A binder for this site on the Bacillaceae spore germination immunoglobulin-like domain-containing protein must handle two kinds of chemistry. Its loops are crowded with carboxylates, which are costly to bury without polar partners, while the neighbouring strands present hydrophobic side chains. Nothing here is assayed: all structures and effects on binding are model predictions.

Target sequence: MKKAFMIISTVFILSACGNQPDKASDPITETTHDVYANFQNVDIQLENNQAIITGNVNASNDEFYFQVEQEDHILKEEEKVTVDGEWSDFSFRIDITDEMKELDEVVIVKMYTKGEDGKIINPNYIPLDLKEV

Starting antibody Fv: VH: QVQLVQSGAEVKKPGASVKVSCKASGYTFDVLYIHWVRQAPGQGLEWMGRILIPLGLFKYAPRLQDRVTMTRDTSTSTVYMELSSLRSEDTAVYYCARFESRKHKSDYWGQGTTVTVSS VL: DVVMTQSPLSLPVTLGQPASISCKSSQSLSPRLRRYNLNWFQQRPGQSPRRLIYEATKIDSGVPDRFSGSGSGTDFTLKISRVEAEDVGVYYCMQKYLDLRTFGQGTRLEIK

This is the structural model for those sequences.
């Protein structure tokens, strides 16, 4: 019953996990590494100088990471988010600094998972619009 | 190792358009901003604009905003700059570059694309 | 309308001697951010430009330590402590102001 594992990858998640086609999915000389993180229903709430990011994730390793960037600079180093099960709820918070509000470029929240080689997989880029005041 | 590889030289007539490509190779997930800079023969550098690749957000130099369009194809790690209504003063070498990264203490420039506009 | 004015526009230098290039902005850079968005670039003959300095004073990887940047507000300086033959080329400052970027006119450094 692989349907539960492939529901998220039914269409194009496998293109992000396209490692399989290159290797023909033959396990003769390799371990099977089906690494993915798919996000749905991502929502952003601004509250008390924080951004609260919520949504649903289906992550093969029950984890994903996020990193906060602005002006091509890392403002918050990579942080792991642990999740439990298929399409589990996630929530994390990002402190909004005065610098973030003062700079002209958009703040980007990058959400992703990692393969065994440390390669970033399934990056999702979420803009935070802090210029409305 | 990151490289920015641009499309080949172009010869155009006034009133035409040109579309220059810039492909990032060797590293794709860390290239967020690509700038376009041009240099007319014997002249200095002119910033044309930039694109934020993941979101397709752009900013253009005001002098060019009515004629320049920047787009990207994230699946091929390629950005494009199109300049319309070409004039003889648009004759220049066109560069794509990543030079405002604070994550990386180096910049990367394409090899340049010569565009010649002549009647 | 931000104007970046470089001086001198032509800079003949004897090998081994210091060189200094000025860049002046018509507007104060980053007055609200306490950070100067000013870069210095070198373009050797026949080559693409290369960043030397970012944030007015920070040296890029692989840039020789004879290069340094300084300044604040509207006045910025690139210095080469001892000019070498490989330093021949044109030097540009570039600033970021309100999401726009503006290059100076360039300073041509040559060996006399």
């Amino acid at each position: 019953m692989k349907k539960a594992f492939m529901i998220i990858s039914t269409v194009f998640i496998l293109s992000a996990c396209g490692n399989q086609p290159d290797k023909a999915s033959d396990p003769i000389t390799e371990t099977t590494h089906d690494v993915y993180a798919n996000f749905q229903n991502v929502d952003i709430q601004l509250e008390n100088n924080q951004a609260i990011i919520t949504g649903n994730v289906n992550a093969s390793n029950d984890e994903f990471y996020f990193q906060v960037e602005q002006e091509d600079h890392i403002l918050k180093e990579e942080e792991k988010v642990t999740v439990d099960g298929e399409w589990s709820d996630f929530s994390f918070r990002i402190d909004i600094t005065d610098e973030m509000k003062e700079l002209d470029e958009v703040v980007i929240v990058k959400m992703y998972t990692k393969g065994e080689d440390g390669k970033i997989i399934n990056p999702n880029y979420i803009p935070l619009d802090l210029k409305e005041v | 190792q990151v490289q920015l590889v641009q499309s080949g030289a172009e010869v155009k007539k006034p009133g035409a358009s040109v579309k220059v490509s810039c492909k990032a190779s060797g590293y794709t997930f860390d290239v967020l901003y690509i700038h376009w800079v041009r240099q007319a023969p014997g002249q200095g550098l002119e910033w044309m604009g930039r694109i934020l690749i993941p979101l397709g957000l752009f900013k253009y130099a005001p002098r060019l905003q009515d004629r320049v369009t920047m787009t990207r194809d994230t699946s091929t790690s390629t950005v494009y700059m199109e300049l319309s209504s070409l004039r003889s003063e648009d004759t220049a070498v066109y560069y794509c570059a990543r030079f405002e990264s604070r994550k990386h203490k180096s910049d990367y420039w394409g090899q340049g694309t010569t565009v010649t506009v002549s009647s | 309308d931000v104007v970046m004015t470089q001086s001198p526009l032509s800079l003949p230098v004897t090998l081994g001697q210091p060189a200094s290039i000025s860049c002046k902005s018509s507007q104060s850079l980053s007055p609200r951010l306490r950070r100067y968005n000013l870069n210095w670039f070198q373009q050797r003959p026949g080559q693409s430009p290369r960043r030397l300095i970012y944030e007015a004073t920070k040296i890029d990887s692989g840039v020789p330590d004879r290069f340094s940047g300084s300044g604040s507000g509207t006045d910025f300086t690139l210095k080469i402590s001892r000019v070498e033959a490989e330093d021949v080329g044109v030097y540009y400052c570039m600033q970021k102001y309100l999401d726009l970027r503006t290059f100076g006119q360039g300073t041509r450094l040559e060996i006399k």

Binder residues are marked HC (heavy chain) or LC (light chain), and unmarked residues belong to the target. Numbering is sequential along each chain.

The starting design is the first baseline. HC R50 and LC R101 form salt bridges with E105, HC K103 with E69 and D72, and LC R35 and LC K96 with E71. The first two HC binding loops cover I108, P123, Y125 and P127.

## Candidate 1

If HC Y33H and HC R102Y are introduced, binding is predicted to weaken greatly. In the baseline, HC Y33 lies against D72 and E105, while HC R102 touches H73 and makes a backbone-to-backbone hydrogen bond with D72. The variant cannot be placed reliably on the target. Both substitutions may disturb the fit around D72, but their effects cannot be separated.

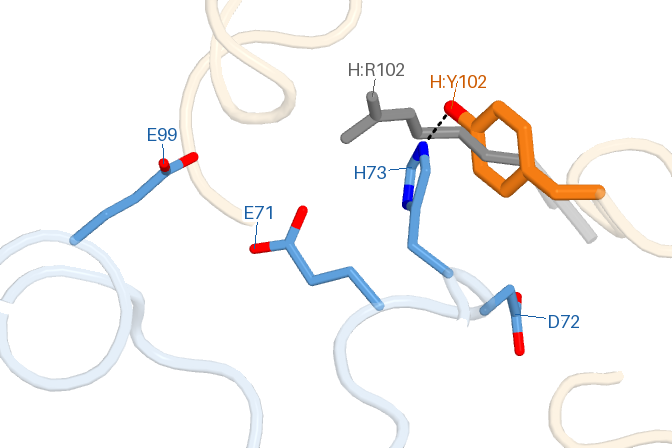
HC R102Y is shown with target E71, D72, H73 and E99, with the old side chain gray, the new one orange and target residues blue. The close-ups each come from a single predicted structure, whose polar contacts are dashed; the description keeps to bonds found in a majority of the models.

## Candidate 2

Bearing HC L52M and HC R102L, the binder is predicted to bind with about unchanged strength. Methionine preserves the contact with I108. HC L102 rests against E69, D72, H73 and I74 but lacks the backbone hydrogen bond. As the binder shifts, LC R101 gains a salt bridge to E71 and HC K103 loses both of its own. Gains and losses may cancel, and the baseline stands.

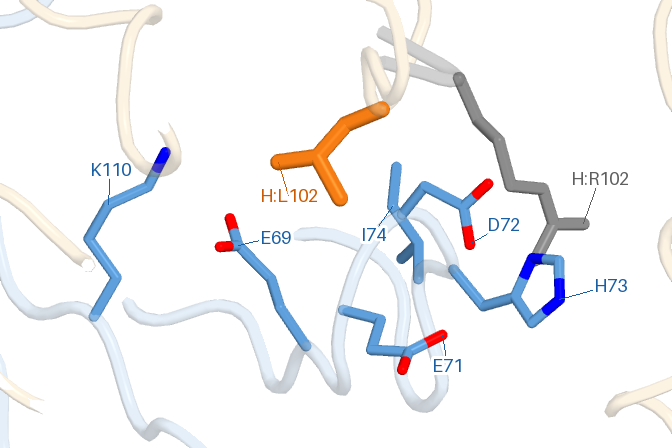
HC R102L is shown with target E69, E71, D72, H73, I74 and K110, with the old binder overlaid on the new pose.

## Candidate 3

HC F29Y with HC K103G keeps predicted affinity near baseline. Tyrosine retains the contact with P123 and also reaches I120, and the pose shifts. Glycine gives up the lysine's salt bridges and its packing against I74, but also removes a positive charge near K110. These changes plausibly offset one another, and neither substitution is kept.

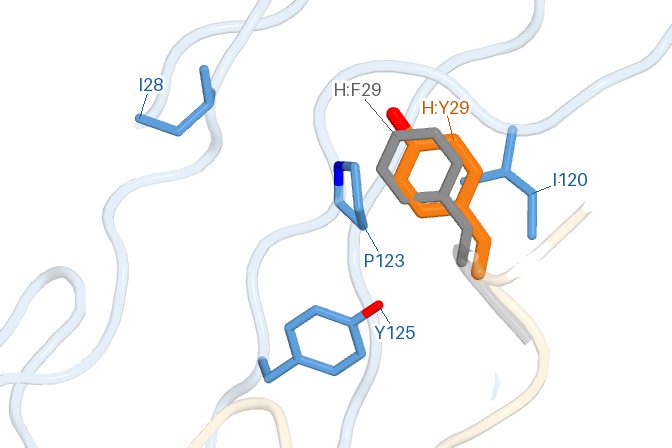
HC F29Y is shown with target I28, I120, P123 and Y125, with the old binder overlaid on the new pose.

## Candidate 4

With HC P54F and LC L98Y, modelled engagement with the target fades. HC P54 originally sits against Y125, and LC L98 only grazes D104. No dependable pose emerges for the variant. The aromatic rings may be too bulky, or losing proline may loosen its loop, but neither explanation is established.

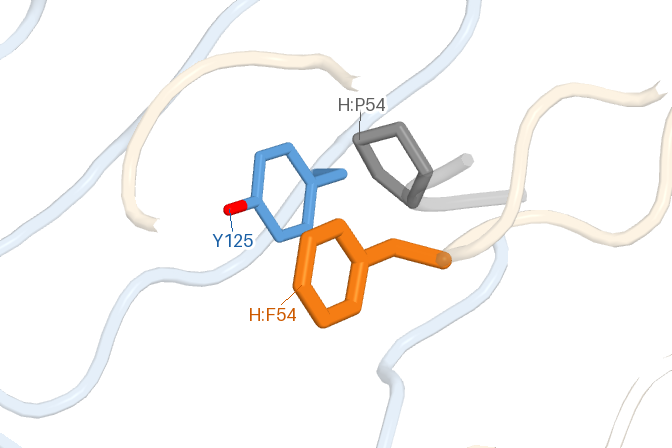
HC P54F is shown with target Y125.

## Candidate 5

Scoring of HC L52Y with LC R35N places predicted binding below the baseline. The leucine contacts I108, and the arginine forms salt bridges with E71 and E99. The variant's placement is uncertain. A short, neutral asparagine cannot replace those ion pairs, although the larger tyrosine could also contribute to the decline.

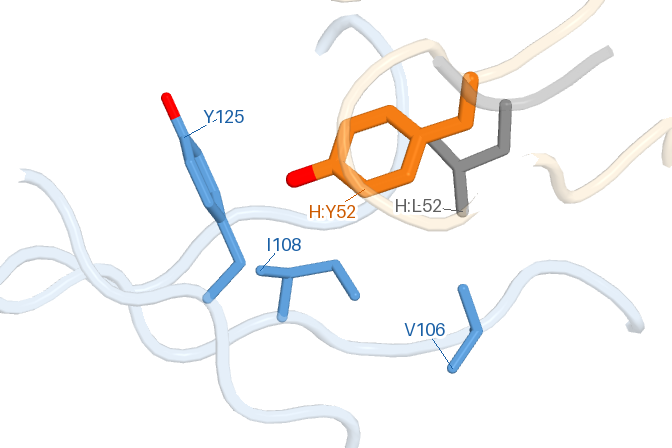
HC L52Y is shown with target V106, I108 and Y125.

## Candidate 6

HC R102N is tried alone, and binding rises according to the model. Asparagine keeps the backbone hydrogen bond with D72 and the contact with H73, and adds a hydrogen bond to the I74 backbone. Elsewhere, HC E100 gains a backbone hydrogen bond to H73, HC Y33 and LC K96 settle against E71, and HC L52 leaves I108. A short amide appears to suit this exposed stretch of target backbone better than a long, charged side chain. This candidate becomes the baseline.

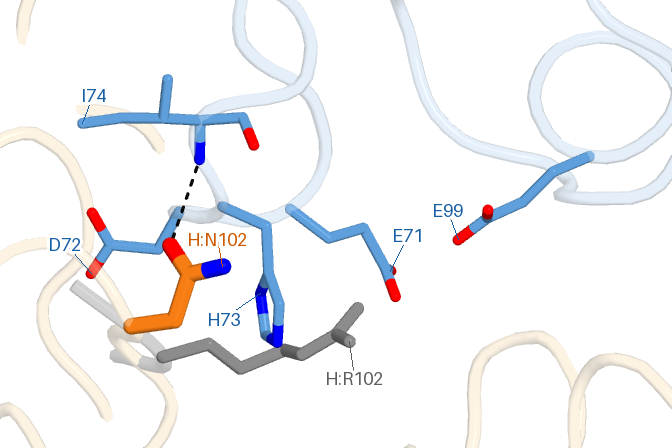
HC R102N is shown with target E71, D72, H73, I74 and E99.

## Candidate 7

If HC V31D and LC L33S are added, binding is predicted to improve. The valine has no stable contact, whereas the aspartate lies against D72 despite their like charges. The serine gives up the leucine's contacts with E99 and L103.

HC L32 and HC Y33 both gain backbone hydrogen bonds to D72. Salt bridges from HC R98 to D72 and from LC R32 to E102 disappear, as does a hydrogen bond from HC Y27 to the I120 backbone. The new bonds to D72 may outweigh these losses, though neither substitution can be credited alone. Both are carried forward.

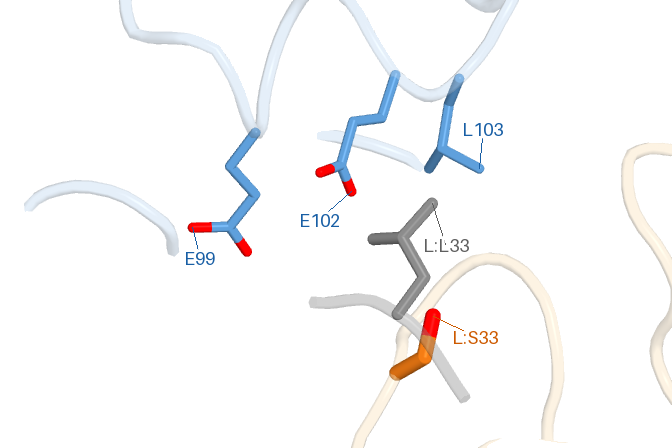
LC L33S is shown with target E99, E102 and L103.

## Candidate 8

Bearing LC P31V, the binder is expected to bind less strongly. Neither residue makes a stable contact with the target, so contacts do not explain the result. Proline may help hold the first LC loop in shape, and it is retained.

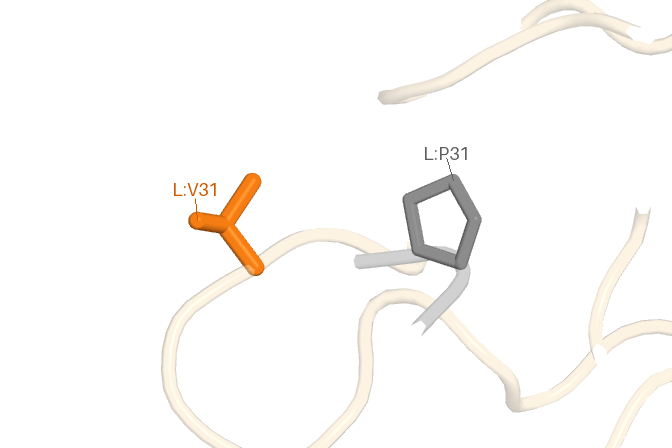
LC P31V is shown with the old binder overlaid on the new pose and no target residue near enough to draw.

## Candidate 9

Relative to the baseline, LC R32S with LC K96M raises predicted affinity. LC position 32 has no lasting target contact before or after. Methionine forfeits the lysine's salt bridge with E71, while HC K59 gains a hydrogen bond to the D104 backbone. Other basic residues pair with E71, which may make the lysine dispensable, but the contacts explain the gain only in part. The pair enters the baseline.

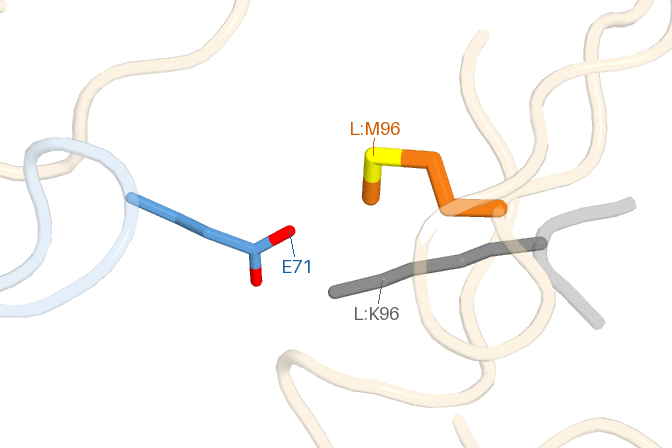
LC K96M is shown with target E71.

## Candidate 10

With HC L32R and LC Y97R, predicted engagement fades sharply. HC L32 serves both parts of the site, making a backbone hydrogen bond to D72 while nestling against I108 and Y125. LC Y97 has no persistent contact. The variant yields no reliable pose. Placing a charge against the hydrophobic patch is a plausible cause, though it is not tested alone.

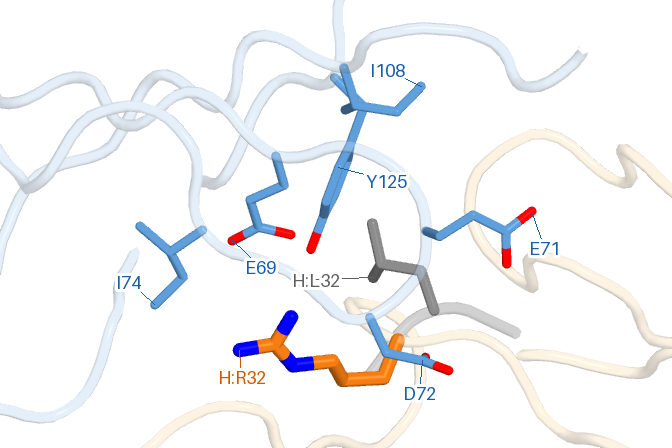
HC L32R is shown with target E69, E71, D72, I74, I108 and Y125.

## Candidate 11

Scoring of HC L55I with HC N102G puts computed binding far below the baseline. HC L55 normally contacts P127, and HC N102 bonds to the backbone of D72 and I74. The new contacts cannot be assigned with confidence. Glycine removes the side-chain amide and probably makes the loop more flexible, while isoleucine's different branching may fit P127 less well.

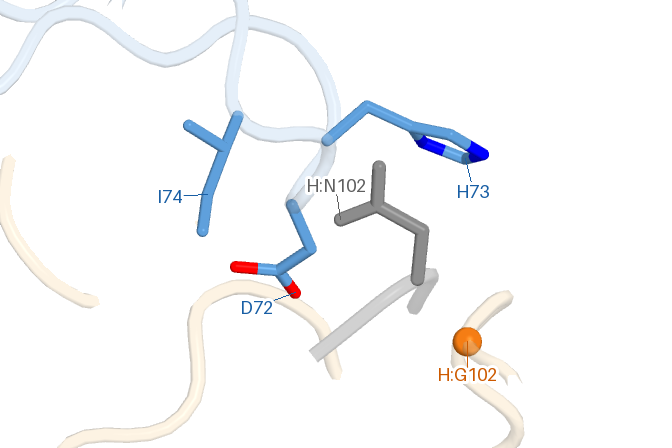
HC N102G is shown with target D72, H73 and I74, with the variant overlaid on the earlier design's pose.

## Candidate 12

LC R35V and LC Y36P are tried together, and modelled binding drops steeply. Arginine's salt bridge with E71 gives way to a glancing contact between valine and H73. LC position 36 makes no stable contact in either form, but proline could distort the loop. The binder shifts, losing the hydrogen bonds from HC Y33 to D72 and from HC K59 to D104, along with HC R50's packing against E71. The disturbance thus appears to spread to the other chain.

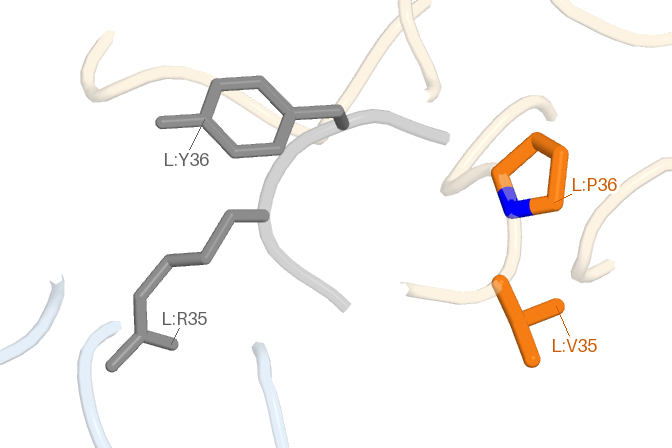
LC R35V and LC Y36P are shown with the old binder overlaid on the new pose and no target residue near enough to draw.

## Candidate 13

If HC E100N and LC R35Q are introduced, binding is expected to weaken greatly. Asparagine removes a negative charge near E71 and only brushes E69 and D72, while glutamine loses the E71 salt bridge. In the shifted pose, HC H35 and HC S101 make new hydrogen bonds with D72, but those from the backbones of HC L32 and HC Y33 vanish. Any relief of repulsion seems too small to cover these losses.

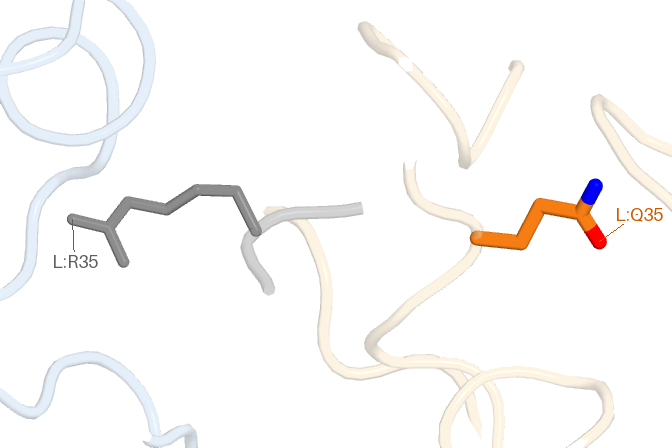
LC R35Q is shown with the old binder overlaid on the new pose and no target residue near enough to draw.

## Candidate 14

Bearing HC S101N, the binder is predicted to bind far less strongly. Serine hydrogen-bonds to the D72 backbone, whereas asparagine merely rests against that residue. HC L32 and HC Y33 also lose their backbone hydrogen bonds to D72. This single substitution suggests that the network around D72 has little room for a larger side chain, even a polar one.

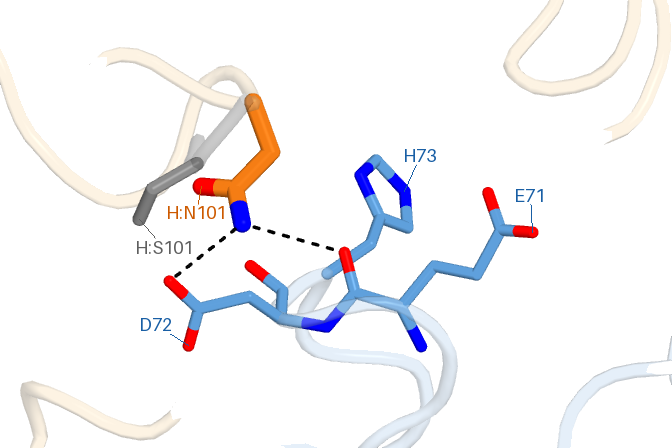
HC S101N is shown with target E71, D72 and H73.

## Final design and target preferences

Candidate 9 is the best design overall, carrying HC V31D, HC R102N, LC R32S, LC L33S and LC K96M. Its predicted binding is far better than that of the starting design, and its interface is modelled with moderate confidence.

Final sequence: VH: QVQLVQSGAEVKKPGASVKVSCKASGYTFDDLYIHWVRQAPGQGLEWMGRILIPLGLFKYAPRLQDRVTMTRDTSTSTVYMELSSLRSEDTAVYYCARFESNKHKSDYWGQGTTVTVSS VL: DVVMTQSPLSLPVTLGQPASISCKSSQSLSPSSRRYNLNWFQQRPGQSPRRLIYEATKIDSGVPDRFSGSGSGTDFTLKISRVEAEDVGVYYCMQMYLDLRTFGQGTRLEIK

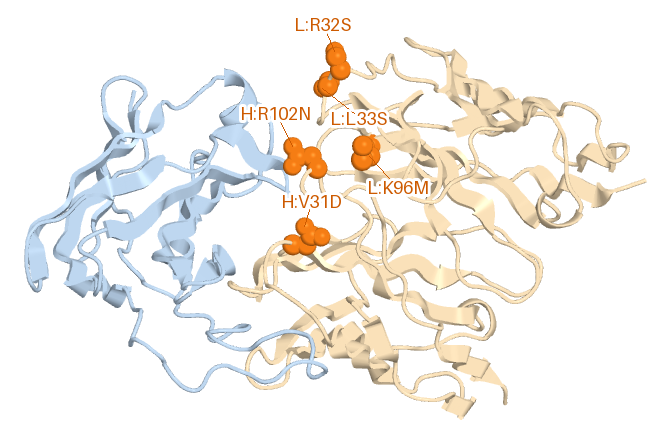
The final complex is shown with the target pale blue, the binder pale orange and side chains that differ from the start as orange spheres.

The predictions favor a close hydrogen-bond network around target D72 to I74, built from the backbones of HC L32 and HC Y33, a small hydroxyl at HC S101 and a short amide at HC N102. Beside it, they favor nonpolar side chains, with HC L32, HC P54, HC L55 and HC L57 covering V106, I108, Y125 and P127.

Positive charge appears useful where it has a suitable partner. HC R50, LC R34, LC R35 and LC R101 converge on E71, and HC R50 also pairs with E105. Every candidate replacing LC R35 fares worse, although each carries a second substitution. Yet every accepted step makes the binder less positive, so net charge is a poor guide at this acidic site.

The predictions argue against enlarging HC S101 to asparagine or replacing LC P31 with valine. More tentatively, because the evidence comes from paired substitutions, they disfavor charge at HC position 32, glycine at HC position 102 and a neutral residue at LC position 35.